Stepwise substitutions in a minibinder against a hemerythrin-like protein

The target was a hemerythrin-like metal-binding protein.

Target sequence: MALMVWNDKFSVGVKELDDHHKKLVALVNELHDAMKVGKTKEIMDDIIARLTDYTKFHFLAEEKYMVKYSYPQYTQHKLEHDKFTEKVLQFQKDLKDGKFAISMEIMTFLKDWLINHISGSDKKYGPFFNEHGLK

Starting binder sequence: QVYAERLAEIVERGEAERASDEYLERTIRLAERYVRDLSGEDRERRREALESLGPPGDEPSWRRVLRALRRLRRERRRRQ

The two are predicted to dock like this:
């Protein structure tokens, strides 16, 4: 089974947010496994919905701390979150329209986006949050 | 395996005929990426990072998908 493997190198230095990231990785792995073994559309749609909802919850948690501590790059970081949300809305339309490869498109996007966001933009806030006492 | 085989069958049976040219091209590019990722050349890179998760399926199944998609693209171009 090919899984996204959490590595401590991806820690952002904040336990709560690392726990969120681990949960997101687990949900992506759940979708991957469901696709691999050919689970029903209903099961895959449920996993996608849970992943989407958890991502929104996670974004709100990050943005709350960024506002609380006046994170200098908040606007740029929120723009990345907003672009993700826009893409998810487009995927929901494509899913309703029955696009024949939609599961492949969603899986690839979620994996790529999550990896790039956690390893890049999220890593940048760690030292700042730690300086303000959030660990 | 199962998803890729199912996808290949959908395209082979003509059930993807309504897809736009843009969507077909996008899907071909994704299938090409999956075939590359499932080759032996990128395996080591994937294991060392959070990006270790490979595509769901195997190389033969994704090559089948790619062949079916490329055939559809060729048939559309001939009809133009």
């Amino acid at each position: 089974m090919a899984l996204m493997v959490w590595n401590d190198k991806f820690s952002v230095g904040v336990k709560e947010l690392d726990d969120h990231h681990k949960k997101l990785v687990a949900l992506v792995n759940e979708l991957h496994d469901a696709m691999k073994v050919g689970k029903t559309k209903e099961i895959m749609d449920d996993i996608i919905a849970r992943l989407t909802d958890y991502t929104k919850f996670h974004f709100l948690a990050e943005e709350k701390y960024m506002v609380k501590y006046s994170y200098p790059q908040y606007t740029q970081h929120k723009l990345e979150h907003d672009k993700f949300t826009e893409k998810v809305l487009q995927f929901q339309k494509d899913l309703k329209d029955g696009k024949f490869a939609i599961s492949m498109e969603i899986m690839t996007f979620l994996k790529d986006w999550l990896i790039n966001h956690i390893s890049g933009s999220d890593k940048k806030y760690g030292p700042f949050f730690n300086e303000h006492g959030l660990k | 395996q199962v998803y890729a085989e199912r996808l290949a069958e959908i395209v082979e049976r003509g059930e993807a005929e309504r897809a736009s040219d843009e969507y077909l091209e996008r899907t071909i590019r994704l299938a090409e990426r999956y075939v590359r990722d499932l080759s032996g050349e990128d395996r080591e890179r994937r294991r060392e990072a959070l990006e270790s998760l490979g595509p769901p399926g195997d190389e033969p199944s994704w090559r089948r998908v790619l062949r079916a998609l490329r055939r559809l693209r060729r048939e559309r171009r001939r009809r133009q």

All structures and effects on binding described here were predicted by computer, not measured in a laboratory.

The first step tested Pro55Leu, and the predicted verdict was strongly detrimental. The binder's Pro55, in helix 3, had only grazed target His32, yet the variant had no reliable pose. So small a contact hardly explains the loss, and proline's rigid ring may instead have been shaping the backbone.

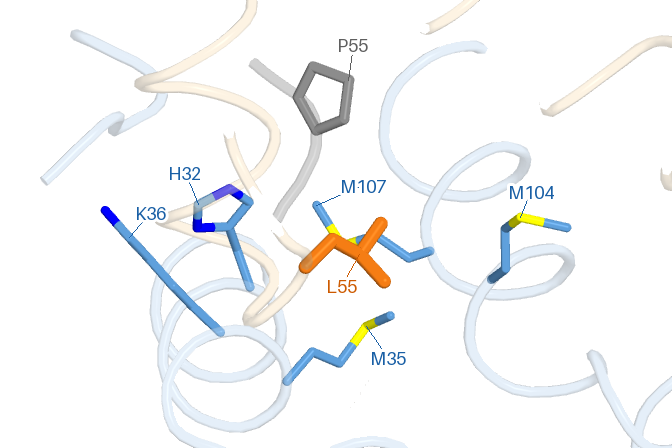
Pro55Leu, overlaid on the earlier pose near target His32, Met35 and Lys36, with the old side chain gray, the new one orange and target residues blue. The close-ups each come from a single predicted structure, whose polar contacts are dashed; only those that persist from model to model count as bonds in the text.

The predicted affinity conferred by Val11Ile/Thr27Gln/Pro56Tyr fell far short of that of the current lead, still the starting design. Binder Val11 had rested on target Phe100, Thr27 on Phe100 and Met104, and Pro56 on His32, Met35 and Lys36. The model could not place the variant with confidence. All three replacements were larger, so crowding is plausible, but none could be singled out.

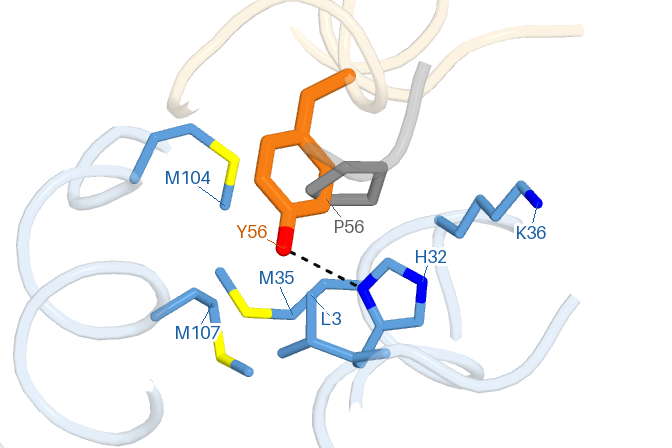
Pro56Tyr near target His32, Met35, Lys36 and Met107.

In the Val2Thr variant, the binder's modelled hold on the target was stronger, and it became the current lead. Threonine has much the same shape as valine but carries a hydroxyl, and both only brushed target Lys36 and Gly38 from the binder's N-terminal loop. Farther away, binder Leu53 gained contact with target Met1 while losing Met4, His32 and a backbone hydrogen bond to Lys111. These contacts do not readily explain the gain.

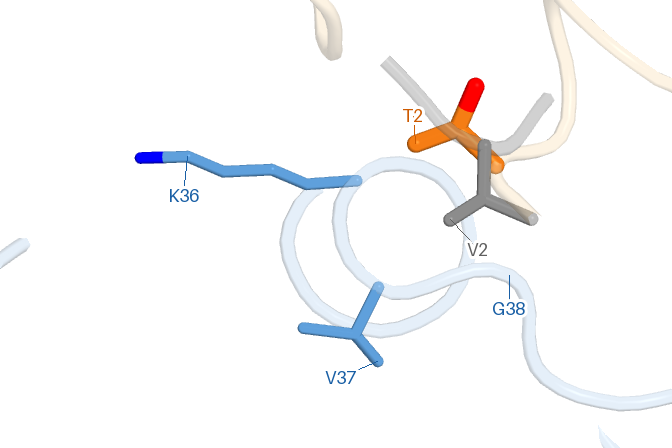
Val2Thr beside target Lys36, Val37 and Gly38.

The next step, Thr27Lys, was predicted to be highly detrimental. The binder's small Thr27, in helix 2, had packed against target Phe100, whereas the lysine variant found no dependable pose. A long, charged side chain probably fitted badly against this nonpolar patch. The earlier variant containing glutamine here was consistent with a preference for something compact.

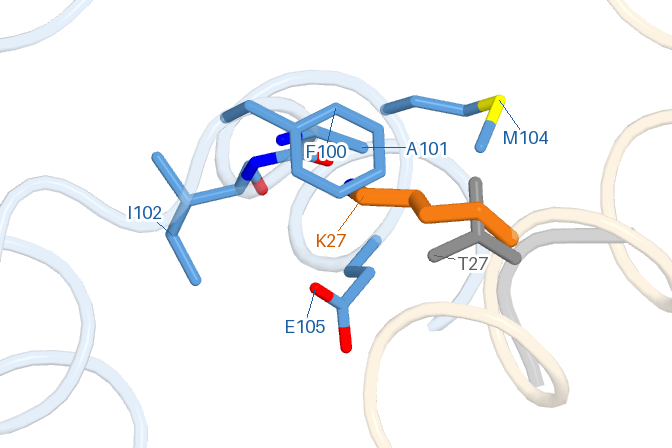
Thr27Lys, overlaid on the earlier pose near target Phe100, Met104 and Glu105.

The affinity computed for Leu7Glu/Leu30Pro/Leu53Asp trailed that of the current lead by a wide margin. Binder Leu7 had contacted target Phe100 and Ala101, Leu30 had covered Met104, Glu105 and Thr108, and Leu53 had lain against the target's first three residues. No convincing complex emerged. Burying acidic groups is costly and proline disrupts helices, so any of the three could have been responsible.

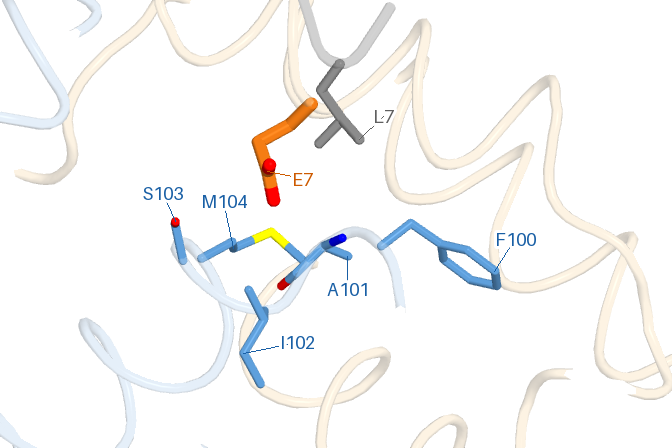
Leu7Glu near target Phe100, Ala101 and Met104.

With Pro56Leu, the binder was predicted to grip the target more firmly. Leucine kept proline's contacts with target His32, Met35 and Lys36 and also reached Met107, suggesting that there was nonpolar surface left to cover. The pose shifted: binder Arg6 moved its hydrogen bond from the backbone of target Gly38 to that of Met35, and Tyr3 lost a backbone bond to Met35. Binder Ser52 and Pro55 both engaged target His32. The substitution joined Val2Thr in the current lead.

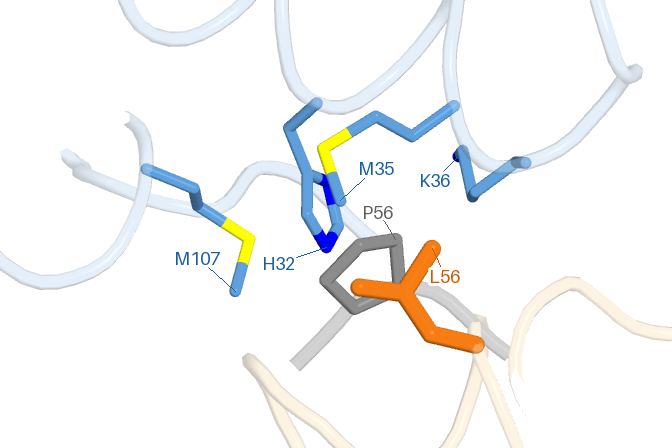
Pro56Leu among target His32, Met35, Lys36 and Met107.

For Arg26Tyr, the computed verdict was severely detrimental. The binder's Arg26, in helix 2, had formed a salt bridge with target Glu105, which neutral tyrosine could not replace. The binder adopted a different pose, with the tyrosine against target Lys78, Leu79 and Asp82 and hydrogen-bonded to Asp82. The charge pair had probably helped to hold the binder at its original site.

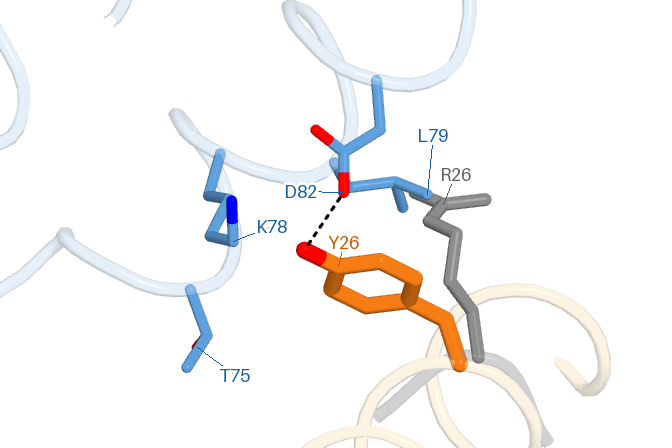
Arg26Tyr near target Lys78, Leu79 and Asp82, with the old binder overlaid on the new pose.

The expected affinity of Ile10Ala/Arg29Ala/Ser61Ala exceeded that of the current lead, and all three substitutions were carried forward. Binder Ile10 had scarcely reached target Phe100, while Arg29, Ser61 and the three new alanines made no consistent target contact. Binder Tyr23 switched a hydrogen bond from the backbone of target Ala101 to that of Phe100 and stopped packing on Glu105, while Leu7 drew away from Phe100. Alanine favors helices and may have steadied the fold, but the credit could not be divided.

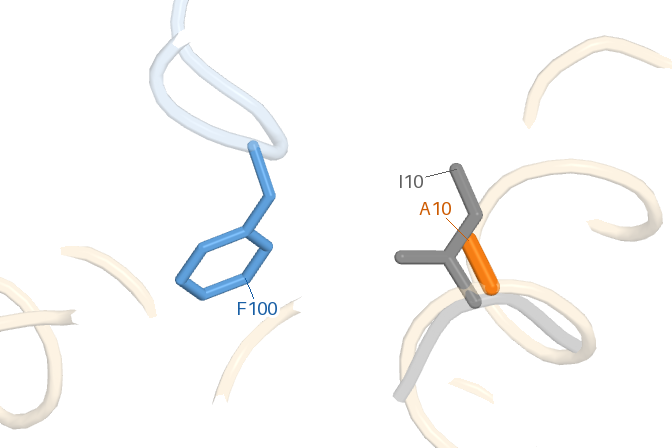
Ile10Ala near target Phe100.

In the Tyr3Leu variant, the predicted hold on the target was much weaker. The binder's Tyr3, in helix 1, had packed against target Met35 and Met104 and hydrogen-bonded to the Met104 backbone. Leucine lost all of this and lay against Ser103 instead. Aromatic rings pair well with methionine, so the missing ring was a likely cause, although this step also removed the hydroxyl.

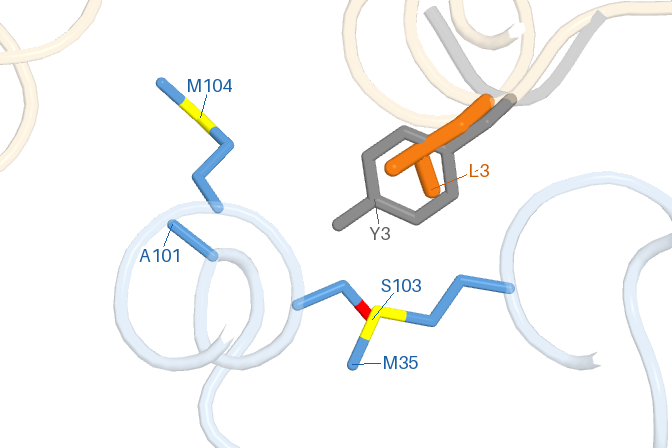
Tyr3Leu near target Met35, Ser103 and Met104.

Ser52Thr was computed to be inconsequential and was not kept. This helix 3 residue of the binder hydrogen-bonded to target His32 through its backbone, which threonine could do equally well. Threonine added packing against target Leu3, while binder Pro55 lost its packing on His32, with no evident net benefit.

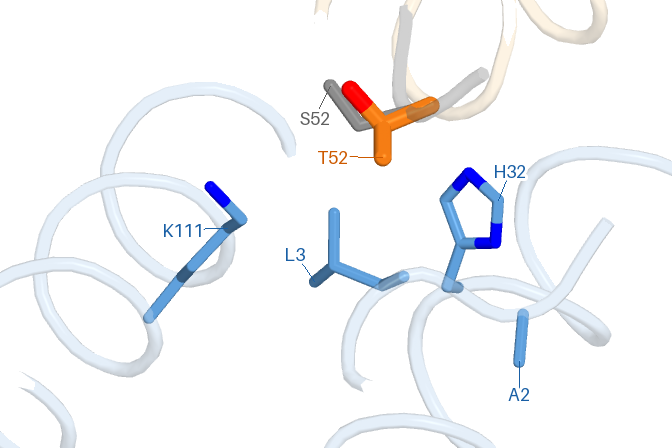
Ser52Thr near target Leu3 and His32.

The modelled affinity of Leu7Ile/Tyr23Phe/Leu69Phe fell below that of the current lead. Without its hydroxyl, binder residue 23 lost its hydrogen bonds to the backbone of target Phe100 and Ile102, though the ring still lay on Lys99 and Phe100 and now met Ala101. Binder Ile7 added Phe100 to its Ala101 contact and Phe69 stayed on Phe100, but Ala19 and Thr27 lost touch with that ring. The missing bonds may have mattered, but they were not tested alone.

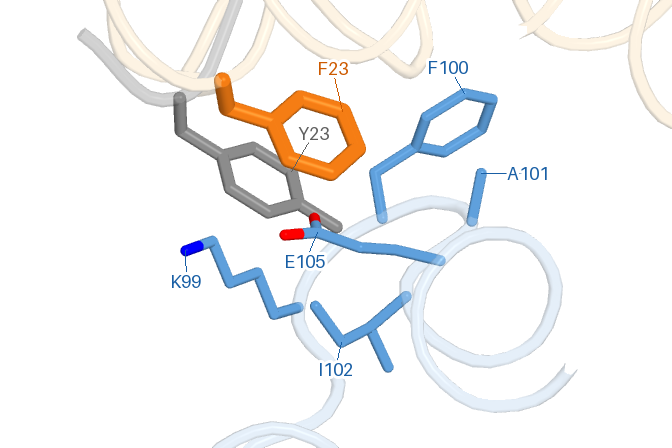
Tyr23Phe beside target Lys99, Phe100, Ala101 and Ile102.

With Tyr23Ile/Leu30Met/Pro55Lys, the binder's computed grip was far weaker. All three binder positions lost contacts. Ile23 only skimmed target Lys99 and Phe100 and made neither of tyrosine's hydrogen bonds, Met30 kept Met104 and Glu105 but missed Thr108, and Lys55 hardly reached His32 and Lys36, where proline had packed. The damage could have come from any or all of them.

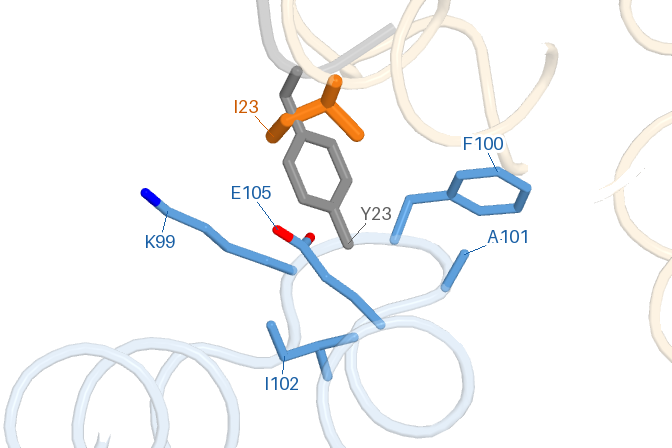
Tyr23Ile beside target Lys99, Phe100 and Ile102.

The predicted verdict on Leu30Phe was strongly detrimental. In the binder's helix 2, phenylalanine retained leucine's contacts with target Met104 and Thr108 but lost Glu105, and binder Leu56 came away from target Met107. As the methionine variant had also hinted, this site seemed to need leucine's particular shape more than a nonpolar side chain in general.

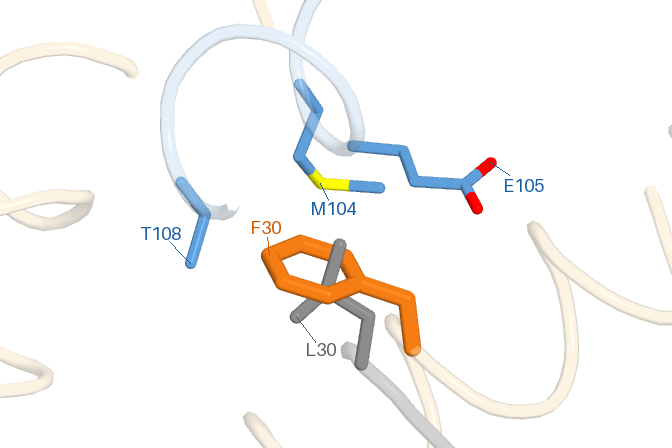
Leu30Phe against target Met104, Glu105 and Thr108.

The affinity predicted for Leu7Met lagged far behind that of the current lead. Binder Leu7, in helix 1, had packed on target Ala101, and methionine reached Phe100 as well. However, binder Tyr34 lost its hydrogen bond to the target's Met104 backbone, and Pro55 slipped off His32. The new side chain may have altered how the binder sat, though the contacts do not fully explain so large a drop.

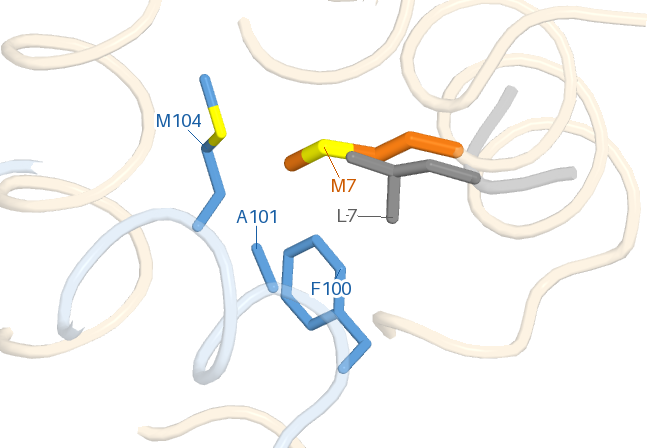
Leu7Met near target Phe100, Ala101 and Met104.

In the Leu69Ile variant, the modelled hold on the target was essentially unchanged, so the current lead stood. Both side chains packed against target Phe100 from the binder's helix 4, and binder Tyr23 traded its hydrogen bond to the Phe100 backbone for one to Ala101. Either of these similarly sized nonpolar residues apparently served here.

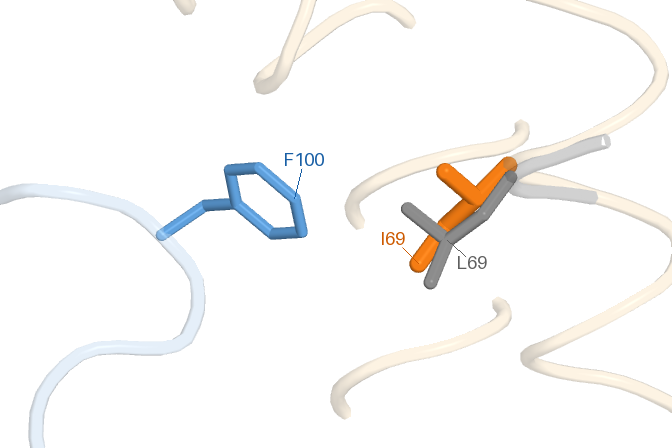
Leu69Ile against target Phe100.

Tyr3Phe was predicted to make little difference and was not adopted. The binder's phenylalanine kept the packing against target Met35 and Met104 while giving up the hydrogen bond to the Met104 backbone. Set beside Tyr3Leu, this suggested that the aromatic ring did the work and the hydroxyl was dispensable.

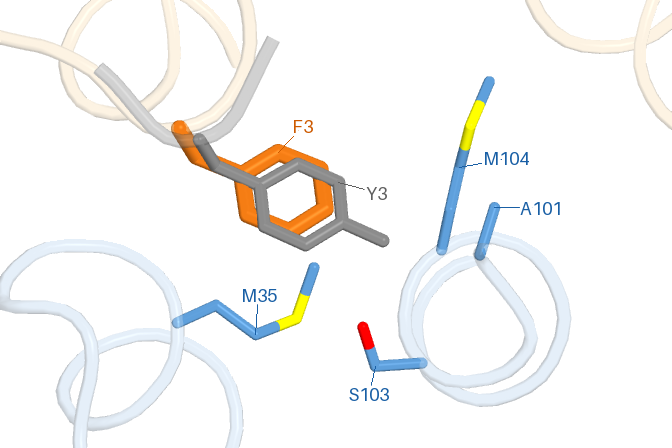
Tyr3Phe near target Met35 and Met104.

The best design overall carried Val2Thr/Ile10Ala/Arg29Ala/Pro56Leu/Ser61Ala. It had a confidently modelled interface and was predicted to bind far better than the starting design.

Final binder sequence: QTYAERLAEAVERGEAERASDEYLERTIALAERYVRDLSGEDRERRREALESLGPLGDEPAWRRVLRALRRLRRERRRRQ

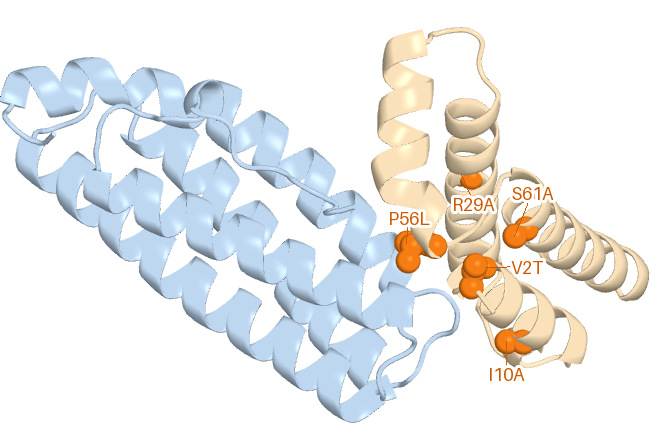
The final complex, with the target pale blue, the binder pale orange and the side chains that differ from the start shown as orange spheres.

Against this target, the predictions favored well-fitted nonpolar cover for Phe100 and for Met35, Met104 and Met107. On the binder, that meant an aromatic ring at position 3, leucine at 7, 30 and 56, a compact threonine at 27, and leucine or isoleucine at 69. Binder Val11, Ala16 and Ala19 completed the cover of target Phe100, and Trp62 added to that of Met104.

Polar contacts framed this core. The predictions favored keeping binder Arg26 opposite target Glu105, Pro55 beside target His32 and Lys36, and Tyr23 bonded to the target's backbone, although Tyr23 was only changed in combination. Binder Arg33 paired with target Asp112, and Tyr34 bonded to target Met104 and Thr108, but neither was varied. Alanines at binder positions 10, 29 and 61 were favored as a group, as was threonine at 2. The changes to avoid, according to the predictions, were putting charge against the nonpolar patches, removing the ring at 3 or the arginine at 26, replacing the proline at 55, and swapping the leucines at 7 or 30 even for other nonpolar residues.